Designing a nanobody against a universal stress protein

The target is a universal stress protein from Thermodesulforhabdus norvegica, or possibly one domain of it. The binding site spans two helices and the loops that follow them, and mixes charged side chains with hydrophobic ones. All structures and outcomes here are computed predictions, untested by experiment.

Target sequence: MEDRILAVINGKELLRETLVRACEFAARTSAAVLVLVVLQEDSDCLLESEIRSRIEPLIDEQRLNGINVEYFIVWGDVRREVIRFIVEHNVNSVVWPFVENEEILSAAVQVQRVTGCRVEFVRSRMKQ

Starting nanobody: EVQLVESGGGLVQAGGSLRLSCVASGISLGNRMLAWYRQPPGNERDWVATIAFGGTTYADSVKGRFTVSRDNAKNTLYLQMNSLEPEDTATYYCWDIDEEIWGQGTLVTVSS

Structure prediction before any mutation:
């Protein structure tokens, strides 16, 4: 059975880093990559359009490198939508952006608790 | 006030089967995401299974032996346990992911 790695995108912060990190894992393990963008219900169409314009070239680039990757956009609560996606798509591992937002970070903890998935955080590198 | 009440636990011989129930009140189980956990004697709670809209997922230790289902008309979540082993001995809890509440638990003892 093919392993499936989920990259969670909840906005523009760490979007590239999260997607690329998941694809780096997939390159080493021959896993498929699923990218799930979760937008809040009140997000405007400009945010959706901008996220699509950033994701599509990255996915095209990864596919040229031989990675099996596709993306999905959903609207709702990040915790609920990610759990649902994991269960419905038999996801094994999750790559999660380490943004300064307690709701987003606590959602990752809940995802681990109820799915058994491994969660890896992607961070910006800090310099002194 | 939301309550979850587990039942169906008991003593069973290894290799046997048992079905646990979790009845909800104060909420409709409908499209909710629900989980089963178990706590072996003297140990921490372990995740067993989760049910969502279009699927279920299971811990490796129970995959192929346990099945989660729900009956929305009875507002009840089920855990069908087959091929029970002594290592399955635990208090079993249902958990509503959205309300973050536990039931009281039901004890399952599997004898050799």
């Amino acid at each position: 059975m093919e392993d499936r790695i989920l990259a969670v995108i909840n906005g523009k912060e760490l979007l590239r880093e999260t997607l690329v990190r998941a694809c780096e894992f997939a390159a080493r393990t021959s896993a498929a990559v699923l990218v799930l963008v979760v937008l809040q219900e009140d997000s405007d169409c400009l945010l959706e359009s901008e996220i699509r314009s950033r994701i599509e070239p990255l996915i095209d680039e990864q596919r040229l490198n031989g990675i099996n990757v596709e993306y999905f956009i959903v609207w709702g609560d990040v915790r609920r939508e990610v759990i649902r996606f994991i269960v419905e798509h038999n996801v094994n591992s999750v790559v999660w952006p380490f943004v300064e937002n307690e709701e987003i970070l606590s959602a990752a903890v809940q995802v681990q608790r109820v799915t058994g998935c491994r969660v890896e955080f992607v961070r910006s590198r800090m310099k002194q | 006030e939301v309550q979850l009440v587990e039942s169906g636990g008991g003593l069973v011989q290894a290799g046997g089967s048992l079905r646990l129930s979790c009845v909800a009140s104060g909420i409709s189980l409908g499209n909710r995401m629900l989980a089963w956990y178990r706590q072996p004697p003297g140990n921490e709670r372990d995740w067993v299974a989760t049910i969502a809209f279009g699927g279920t997922t299971y811990a490796d230790s129970v995959k192929g032996r346990f099945t989660v289902s729900r009956d929305n008309a009875k507002n009840t979540l089920y855990l069908q346990m087959n091929s029970l082993e002594p290592e399955d001995t635990a208090t079993y809890y249902c958990w509503d992911i959205d309300e973050e509440i536990w039931g009281q638990g039901t004890l399952v003892t599997v004898s050799s």

Residues are numbered sequentially along each chain, not by an antibody scheme. At the start, the binder's CDR1 rests Met33 against the target's Arg80, Ile83 and Arg84. CDR2 lies along target Arg84, Val87 and Glu88, and CDR3 reaches target Arg79, Arg80 and Val114. Framework residues Tyr37 and Trp47, with Thr50 of CDR2, hydrogen-bond to the target backbone at Arg113 or Val114. Each mutant is made from, and compared with, the current lead, meaning the best design so far.

1. What does Asp98Glu do in CDR3? The mutant ranks about level with the starting design, which stays the lead. Asp98 forms salt bridges with target Arg79 and Arg80. The longer glutamate keeps only Arg80, while the binder's Glu100 takes over Arg79. Binder Gly54 and Ile97 lose their backbone hydrogen bonds and Met33 leaves target Arg84, so the contacts shift without a net gain.

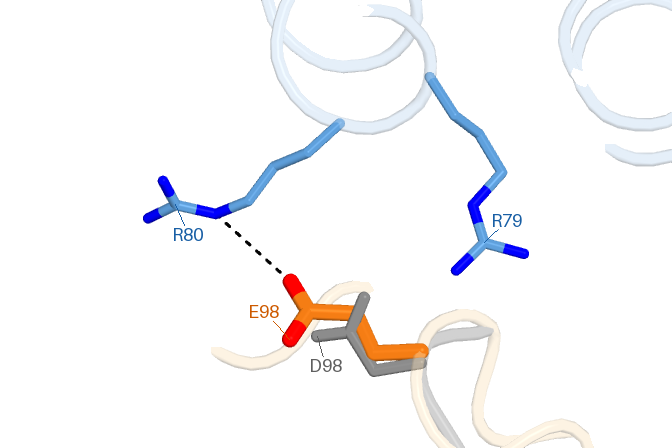
Asp98Glu near target Arg79 and Arg80, with the old side chain gray, the new one orange and target residues blue, as in all close-ups. Dashes in these pictures mark polar contacts in a single prediction; the text follows the consensus of the predictions, so the two can differ.

2. How does Gly55Leu fare in CDR2? Computed binding goes down, and glycine stays. Gly55 only grazes target Val87 and Glu88, and the leucine mutant cannot be placed reliably on the target. The loop may need glycine's small size or its backbone freedom.

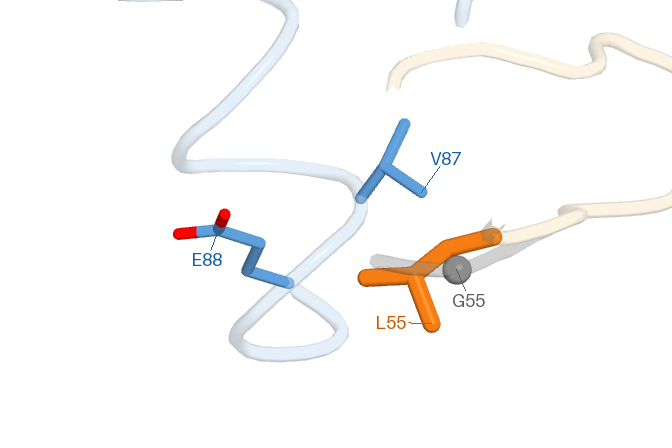
Gly55Leu beside target Val87 and Glu88.

3. What happens with Gly54Arg, one position earlier? This mutant ranks higher and becomes the current lead. The backbone hydrogen bond from position 54 to target Glu88 survives, and the new side chain also lies against that glutamate. Added contact and a positive charge near an acid plausibly explain the gain.

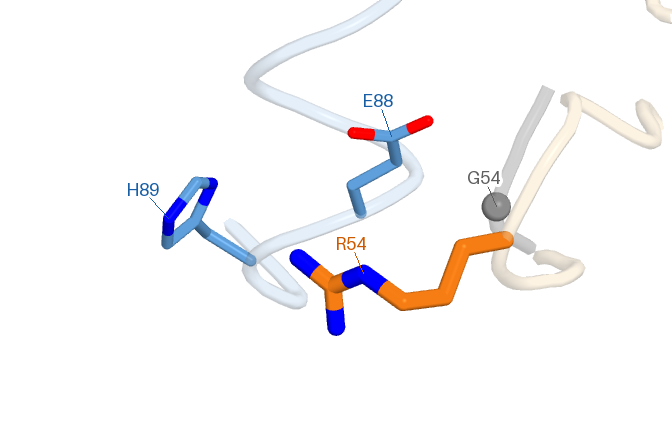
Gly54Arg with target Glu88 and His89.

4. What comes of combining Phe53Leu and Gly55Tyr in CDR2? The modelled interface deteriorates sharply, and neither is kept. Leu53, like the phenylalanine, hardly reaches target Arg84. Tyr55 now presses on target Val87 and Glu88, and binder Thr57 meets Val87. However, binder Arg54 loses its hold on Glu88 and Ile97 leaves target Ile83. The tyrosine may displace Arg54, though the two substitutions cannot be separated.

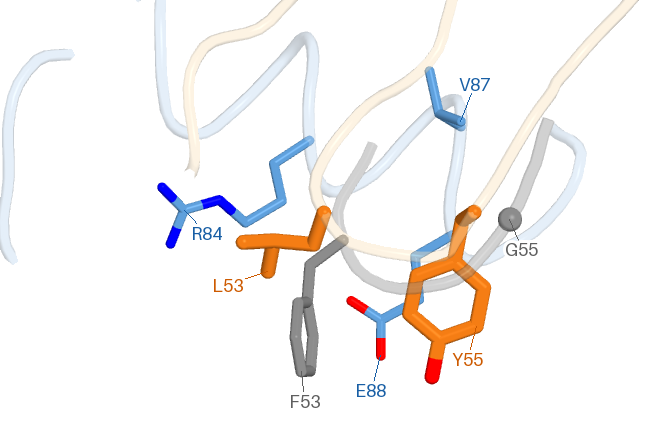
Phe53Leu and Gly55Tyr with target Arg84, Val87 and Glu88.

5. What is the effect of Thr50Ser in CDR2? It scores far below the current lead and is dropped. Thr50 hydrogen-bonds to the backbone of target Val114 and nestles against Val87. Serine retains the hydroxyl but lacks the methyl group, and no dependable binding arrangement emerges. The methyl probably fills space or orients the hydroxyl.

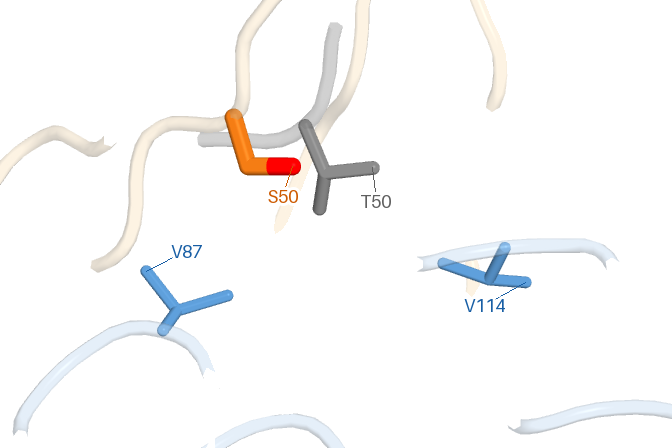
Thr50Ser near target Val87 and Val114.

6. Where does Ala52Val, also in CDR2, leave the design? It is expected to be a stronger binder and takes the lead. Both residues sit against target Val87, and the only other change is that binder Ile97 loses contact with target Ile83. The contacts do not explain the gain, although valine may fill the space more snugly.

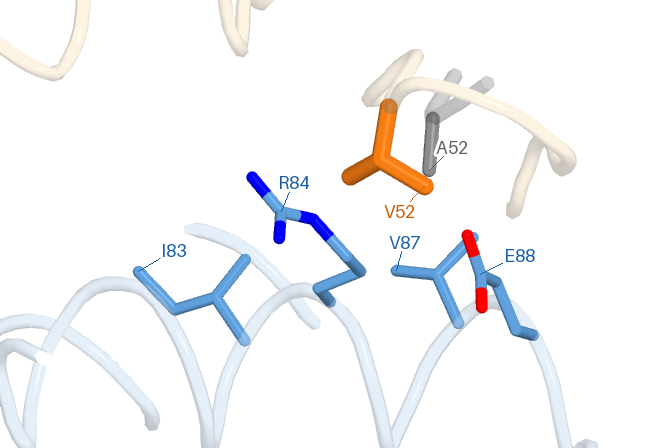
Ala52Val among target Ile83, Arg84, Val87 and Glu88.

7. What follows from Val52Met at the same position? Computed binding falls steeply, so valine remains. Its contact with target Val87 gives way to an uncertain placement of the whole binder. Alanine and valine both fit, which suggests a shallow space that cannot take a long side chain.

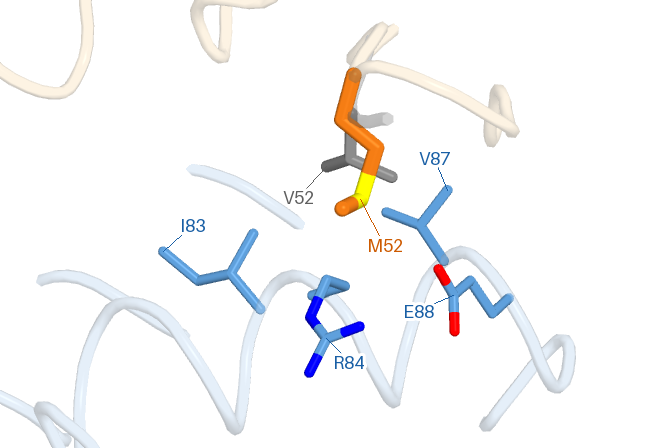
Val52Met among target Ile83, Arg84, Val87 and Glu88.

8. How do Thr50Tyr and Thr56Phe perform together in CDR2? The mutant ranks much lower and is set aside. In the current lead, Thr50 bonds to the backbone of target Val114, while Thr56 only brushes Val87. With both aromatic rings, the complex has no trustworthy arrangement. Crowding is a likely cause, but this mutant cannot say which ring matters.

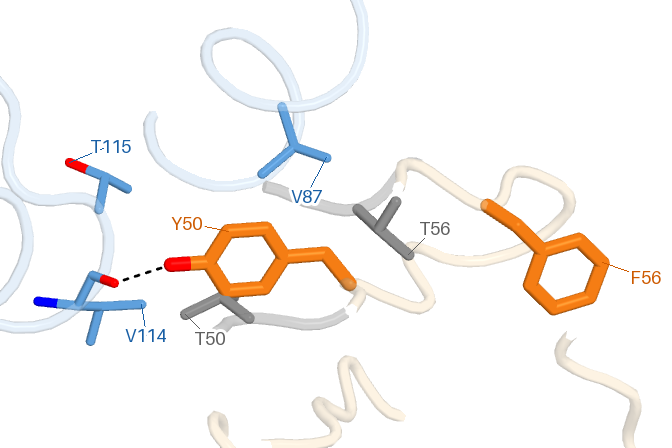
Thr50Tyr and Thr56Phe with target Val87, Val114 and Thr115.

9. What about Phe53Tyr and Gly55Pro in CDR2, with Asp98Gln in CDR3? A much weaker binder is predicted, and the current lead stands. Phe53 and Gly55 merely skim target Glu88 and Val87, respectively, whereas Asp98 forms a salt bridge with target Arg80. The mutant's position is unresolved. Glutamine removes the charge and proline constrains the loop, and either could contribute.

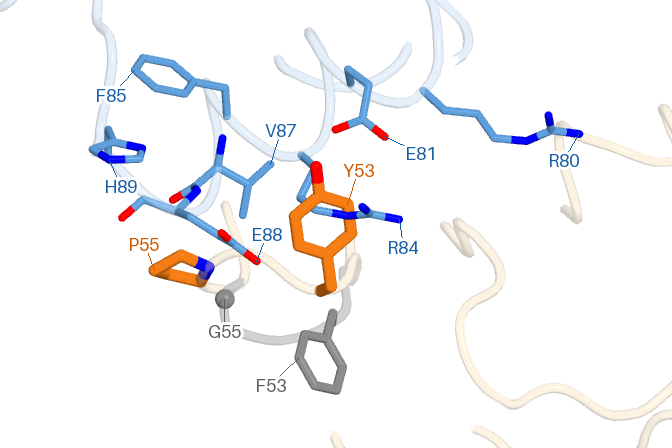
Phe53Tyr and Gly55Pro, overlaid on the earlier design's pose, near target Arg80, Arg84, Val87 and Glu88.

10. What results from Gly55Gln in CDR2, plus Ile97Tyr and Asp98Met in CDR3? The mutant scores far below the current lead, and all three are discarded. Ile97 normally touches target Val114 and bonds through its backbone to Arg79, beside the salt bridge from Asp98 to target Arg80. No reliable complex emerges. Lost charge or added bulk at 55 or 97 could be responsible.

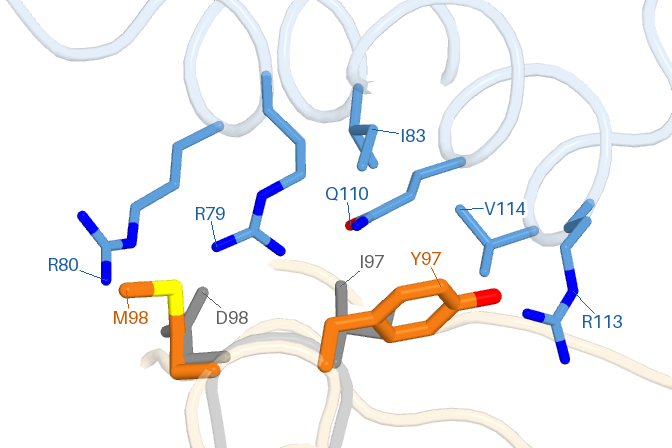
Ile97Tyr and Asp98Met, overlaid on the earlier design's pose, near target Arg79, Arg80, Ile83 and Val114.

11. How does Phe53Ile alone compare? Computed binding is essentially unchanged, and phenylalanine stays. Either side chain makes only glancing contact with target Glu88, so the aromatic ring appears to contribute little.

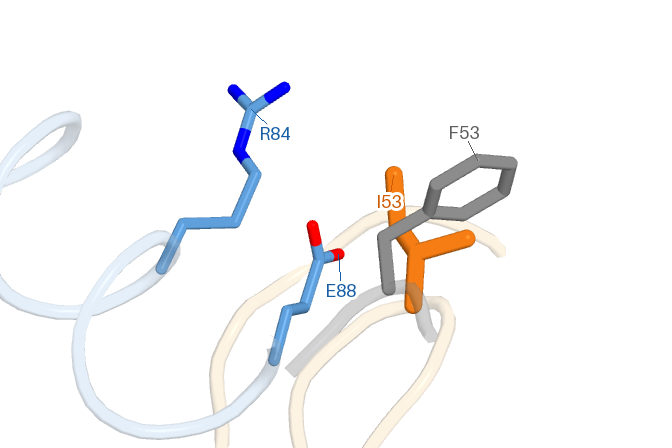
Phe53Ile near target Arg84 and Glu88.

12. What does Gly55Asp do to CDR2? The modelled interface deteriorates, and the substitution is not kept. Where glycine scarcely meets target Val87, aspartate contacts both Val87 and Glu88, placing one negative charge beside another. Binder Arg54 also stops resting on Glu88. Repulsion may contribute, but uncharged leucine also ranks lower here, which points to a broader need for glycine.

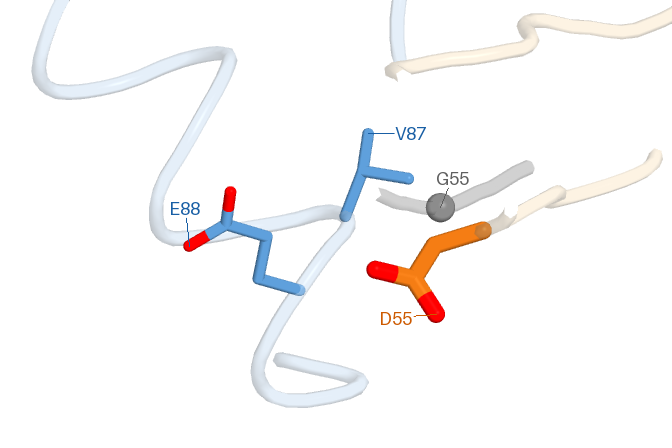
Gly55Asp beside target Val87 and Glu88.

13. How do Met33Leu in CDR1 and Thr57Arg in CDR2 work out? The pair scores above the current lead, and both are carried forward. Leu33 retains methionine's contacts with target Arg80 and Ile83. Thr57 touches only target Val87, but Arg57 stretches across Ile86, Val87 and Thr115 and hydrogen-bonds to the backbones of Val91 and Thr115. Binder Ile97 shifts from target Val114 to Arg79. Arginine's long stem and polar tip seem well suited here, though neither substitution is tested alone.

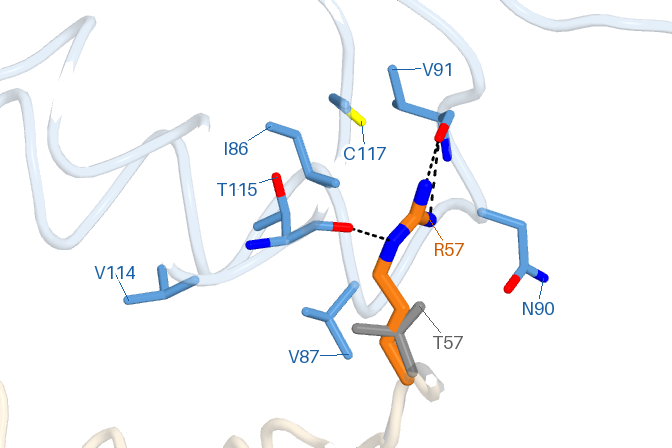
Thr57Arg with target Ile86, Val87, Asn90, Val91, Val114, Thr115 and Cys117.

14. What is the result of Arg54Lys in CDR2? The two designs rank about the same, and arginine is retained. Lysine lies against target Glu88 just as arginine does, suggesting that either long, positive side chain serves.

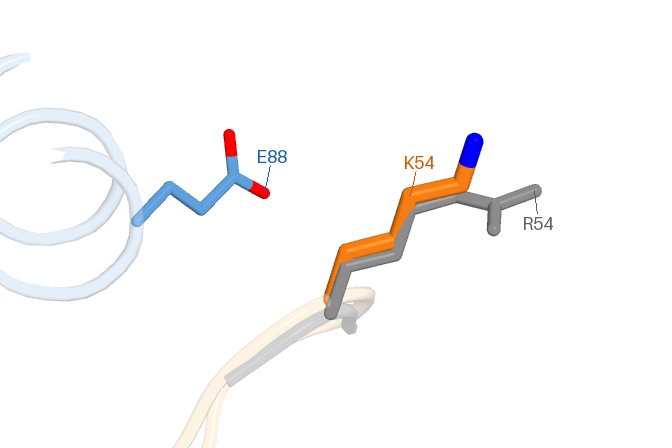
Arg54Lys beside target Glu88.

15. How does Thr50Tyr behave on its own? Computed binding drops drastically, so threonine stays. Thr50 bonds to the backbone of target Val114, whereas the tyrosine mutant finds no convincing placement. Since the smaller serine also scores far lower, this position seems to need threonine's particular size and shape.

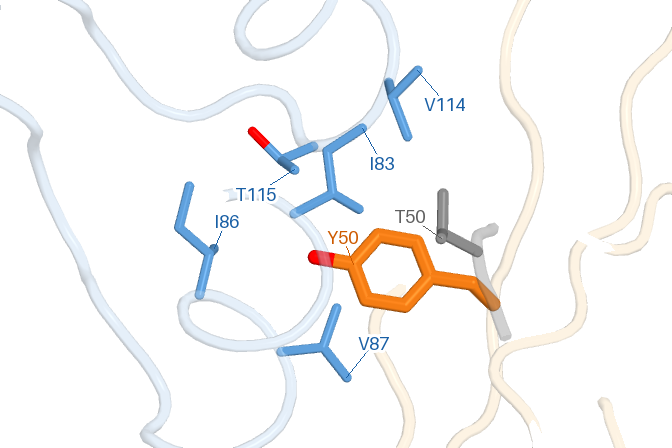
Thr50Tyr among target Ile83, Ile86, Val87, Val114 and Thr115.

16. What happens with Phe53Pro in CDR2, plus Glu99Asp and Glu100Arg in CDR3? The modelled interface improves, and this mutant becomes the current lead. Pro53 rests on target Arg84, where phenylalanine has no lasting contact, and position 99 stays clear of the target. Arg100 trades a salt bridge with target Arg79 for a hydrogen bond to Gln110, despite the like charge of Arg79 nearby. Binder Asn31 gains a backbone hydrogen bond to target Arg80, Arg54 forms a salt bridge with target Glu88, and Ile97 returns from target Arg79 to Val114. These gains may outweigh the repulsion, but no single substitution can be credited.

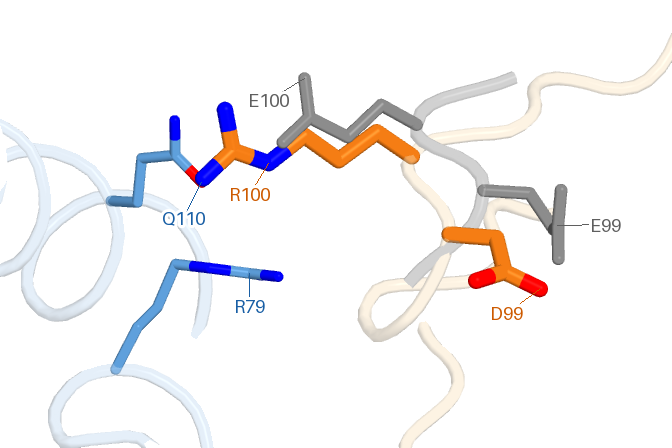
Glu99Asp and Glu100Arg with target Arg79 and Gln110.

17. What do Arg32Lys and Leu33Trp in CDR1 do alongside Asp98Pro in CDR3? The mutant ranks far lower, and none is adopted. Arg32 is only marginally near target Arg80, but Leu33 fits against Arg80 and Ile83, and Asp98 supplies a salt bridge to Arg80 and a backbone hydrogen bond to Arg79. The mutant has no settled position. Tryptophan may crowd the helix, while proline removes the charge and stiffens the loop.

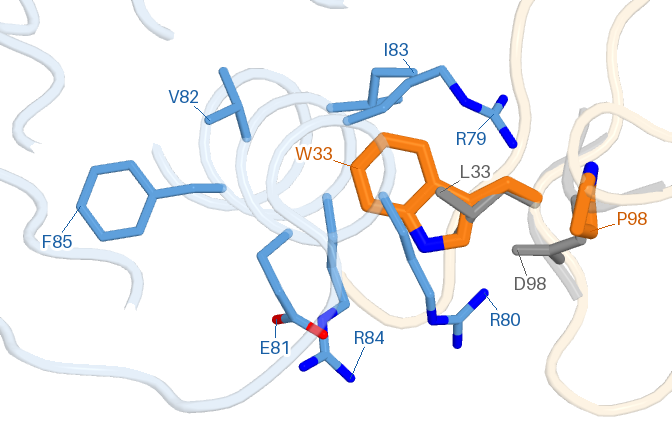
Leu33Trp and Asp98Pro, overlaid on the earlier design's pose, along target Arg79 to Phe85.

18. How does Ile97Trp fare in CDR3? It is expected to be a weaker binder, and isoleucine stays. Tryptophan spreads over target Arg79, Ile83, Gln110 and Val114, and binder Thr50 gains contact with Val114. Yet the backbone hydrogen bonds from binder positions 97 and 98 to target Arg79 both disappear. The ring probably pushes the loop out of place, costing more than the extra contact gains.

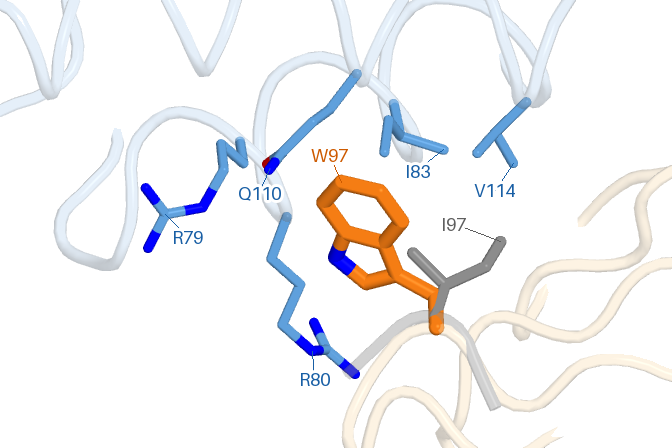
Ile97Trp among target Arg79, Arg80, Ile83, Gln110 and Val114.

The best design overall is mutant 16, which carries Met33Leu, Ala52Val, Phe53Pro, Gly54Arg, Thr57Arg, Glu99Asp and Glu100Arg. It ranks far above the starting nanobody, and its interface is predicted with confidence.

Final sequence: EVQLVESGGGLVQAGGSLRLSCVASGISLGNRLLAWYRQPPGNERDWVATIVPRGTRYADSVKGRFTVSRDNAKNTLYLQMNSLEPEDTATYYCWDIDDRIWGQGTLVTVSS

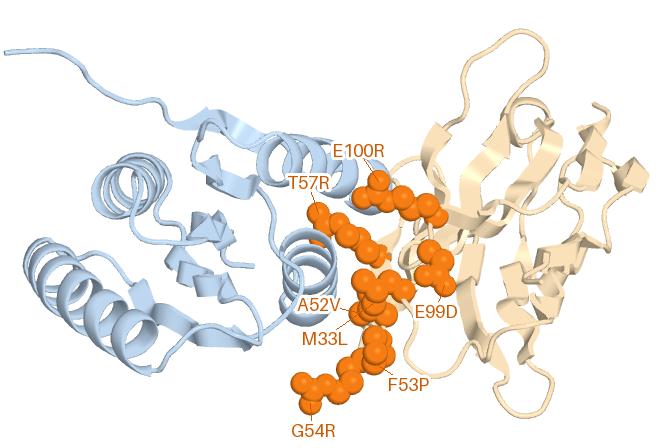
The whole final complex, with the target pale blue, the binder pale orange and side chains that differ from the start as orange spheres.

For this target, the predictions favor compact hydrophobic side chains against the helices: binder Leu33 on target Arg80 and Ile83, Val52 on target Val87, and Ile97 with Trp95 on target Val114. They also favor hydrogen bonds to the target backbone, made by binder Tyr37, Trp47, Thr50 and Arg57. Among charges, they support arginine or lysine at binder position 54 facing target Glu88, and an acid at 98 facing target Arg80, although that acid is only ever removed alongside other substitutions. Position 53 is more forgiving, and Pro53 and Arg100 are supported only as part of a combination.

The predictions argue against replacing the binder's Thr50 or Gly55, putting a long side chain at 52, or placing tryptophan at 97. Extra contact appears to help only when the existing hydrogen bonds stay in place.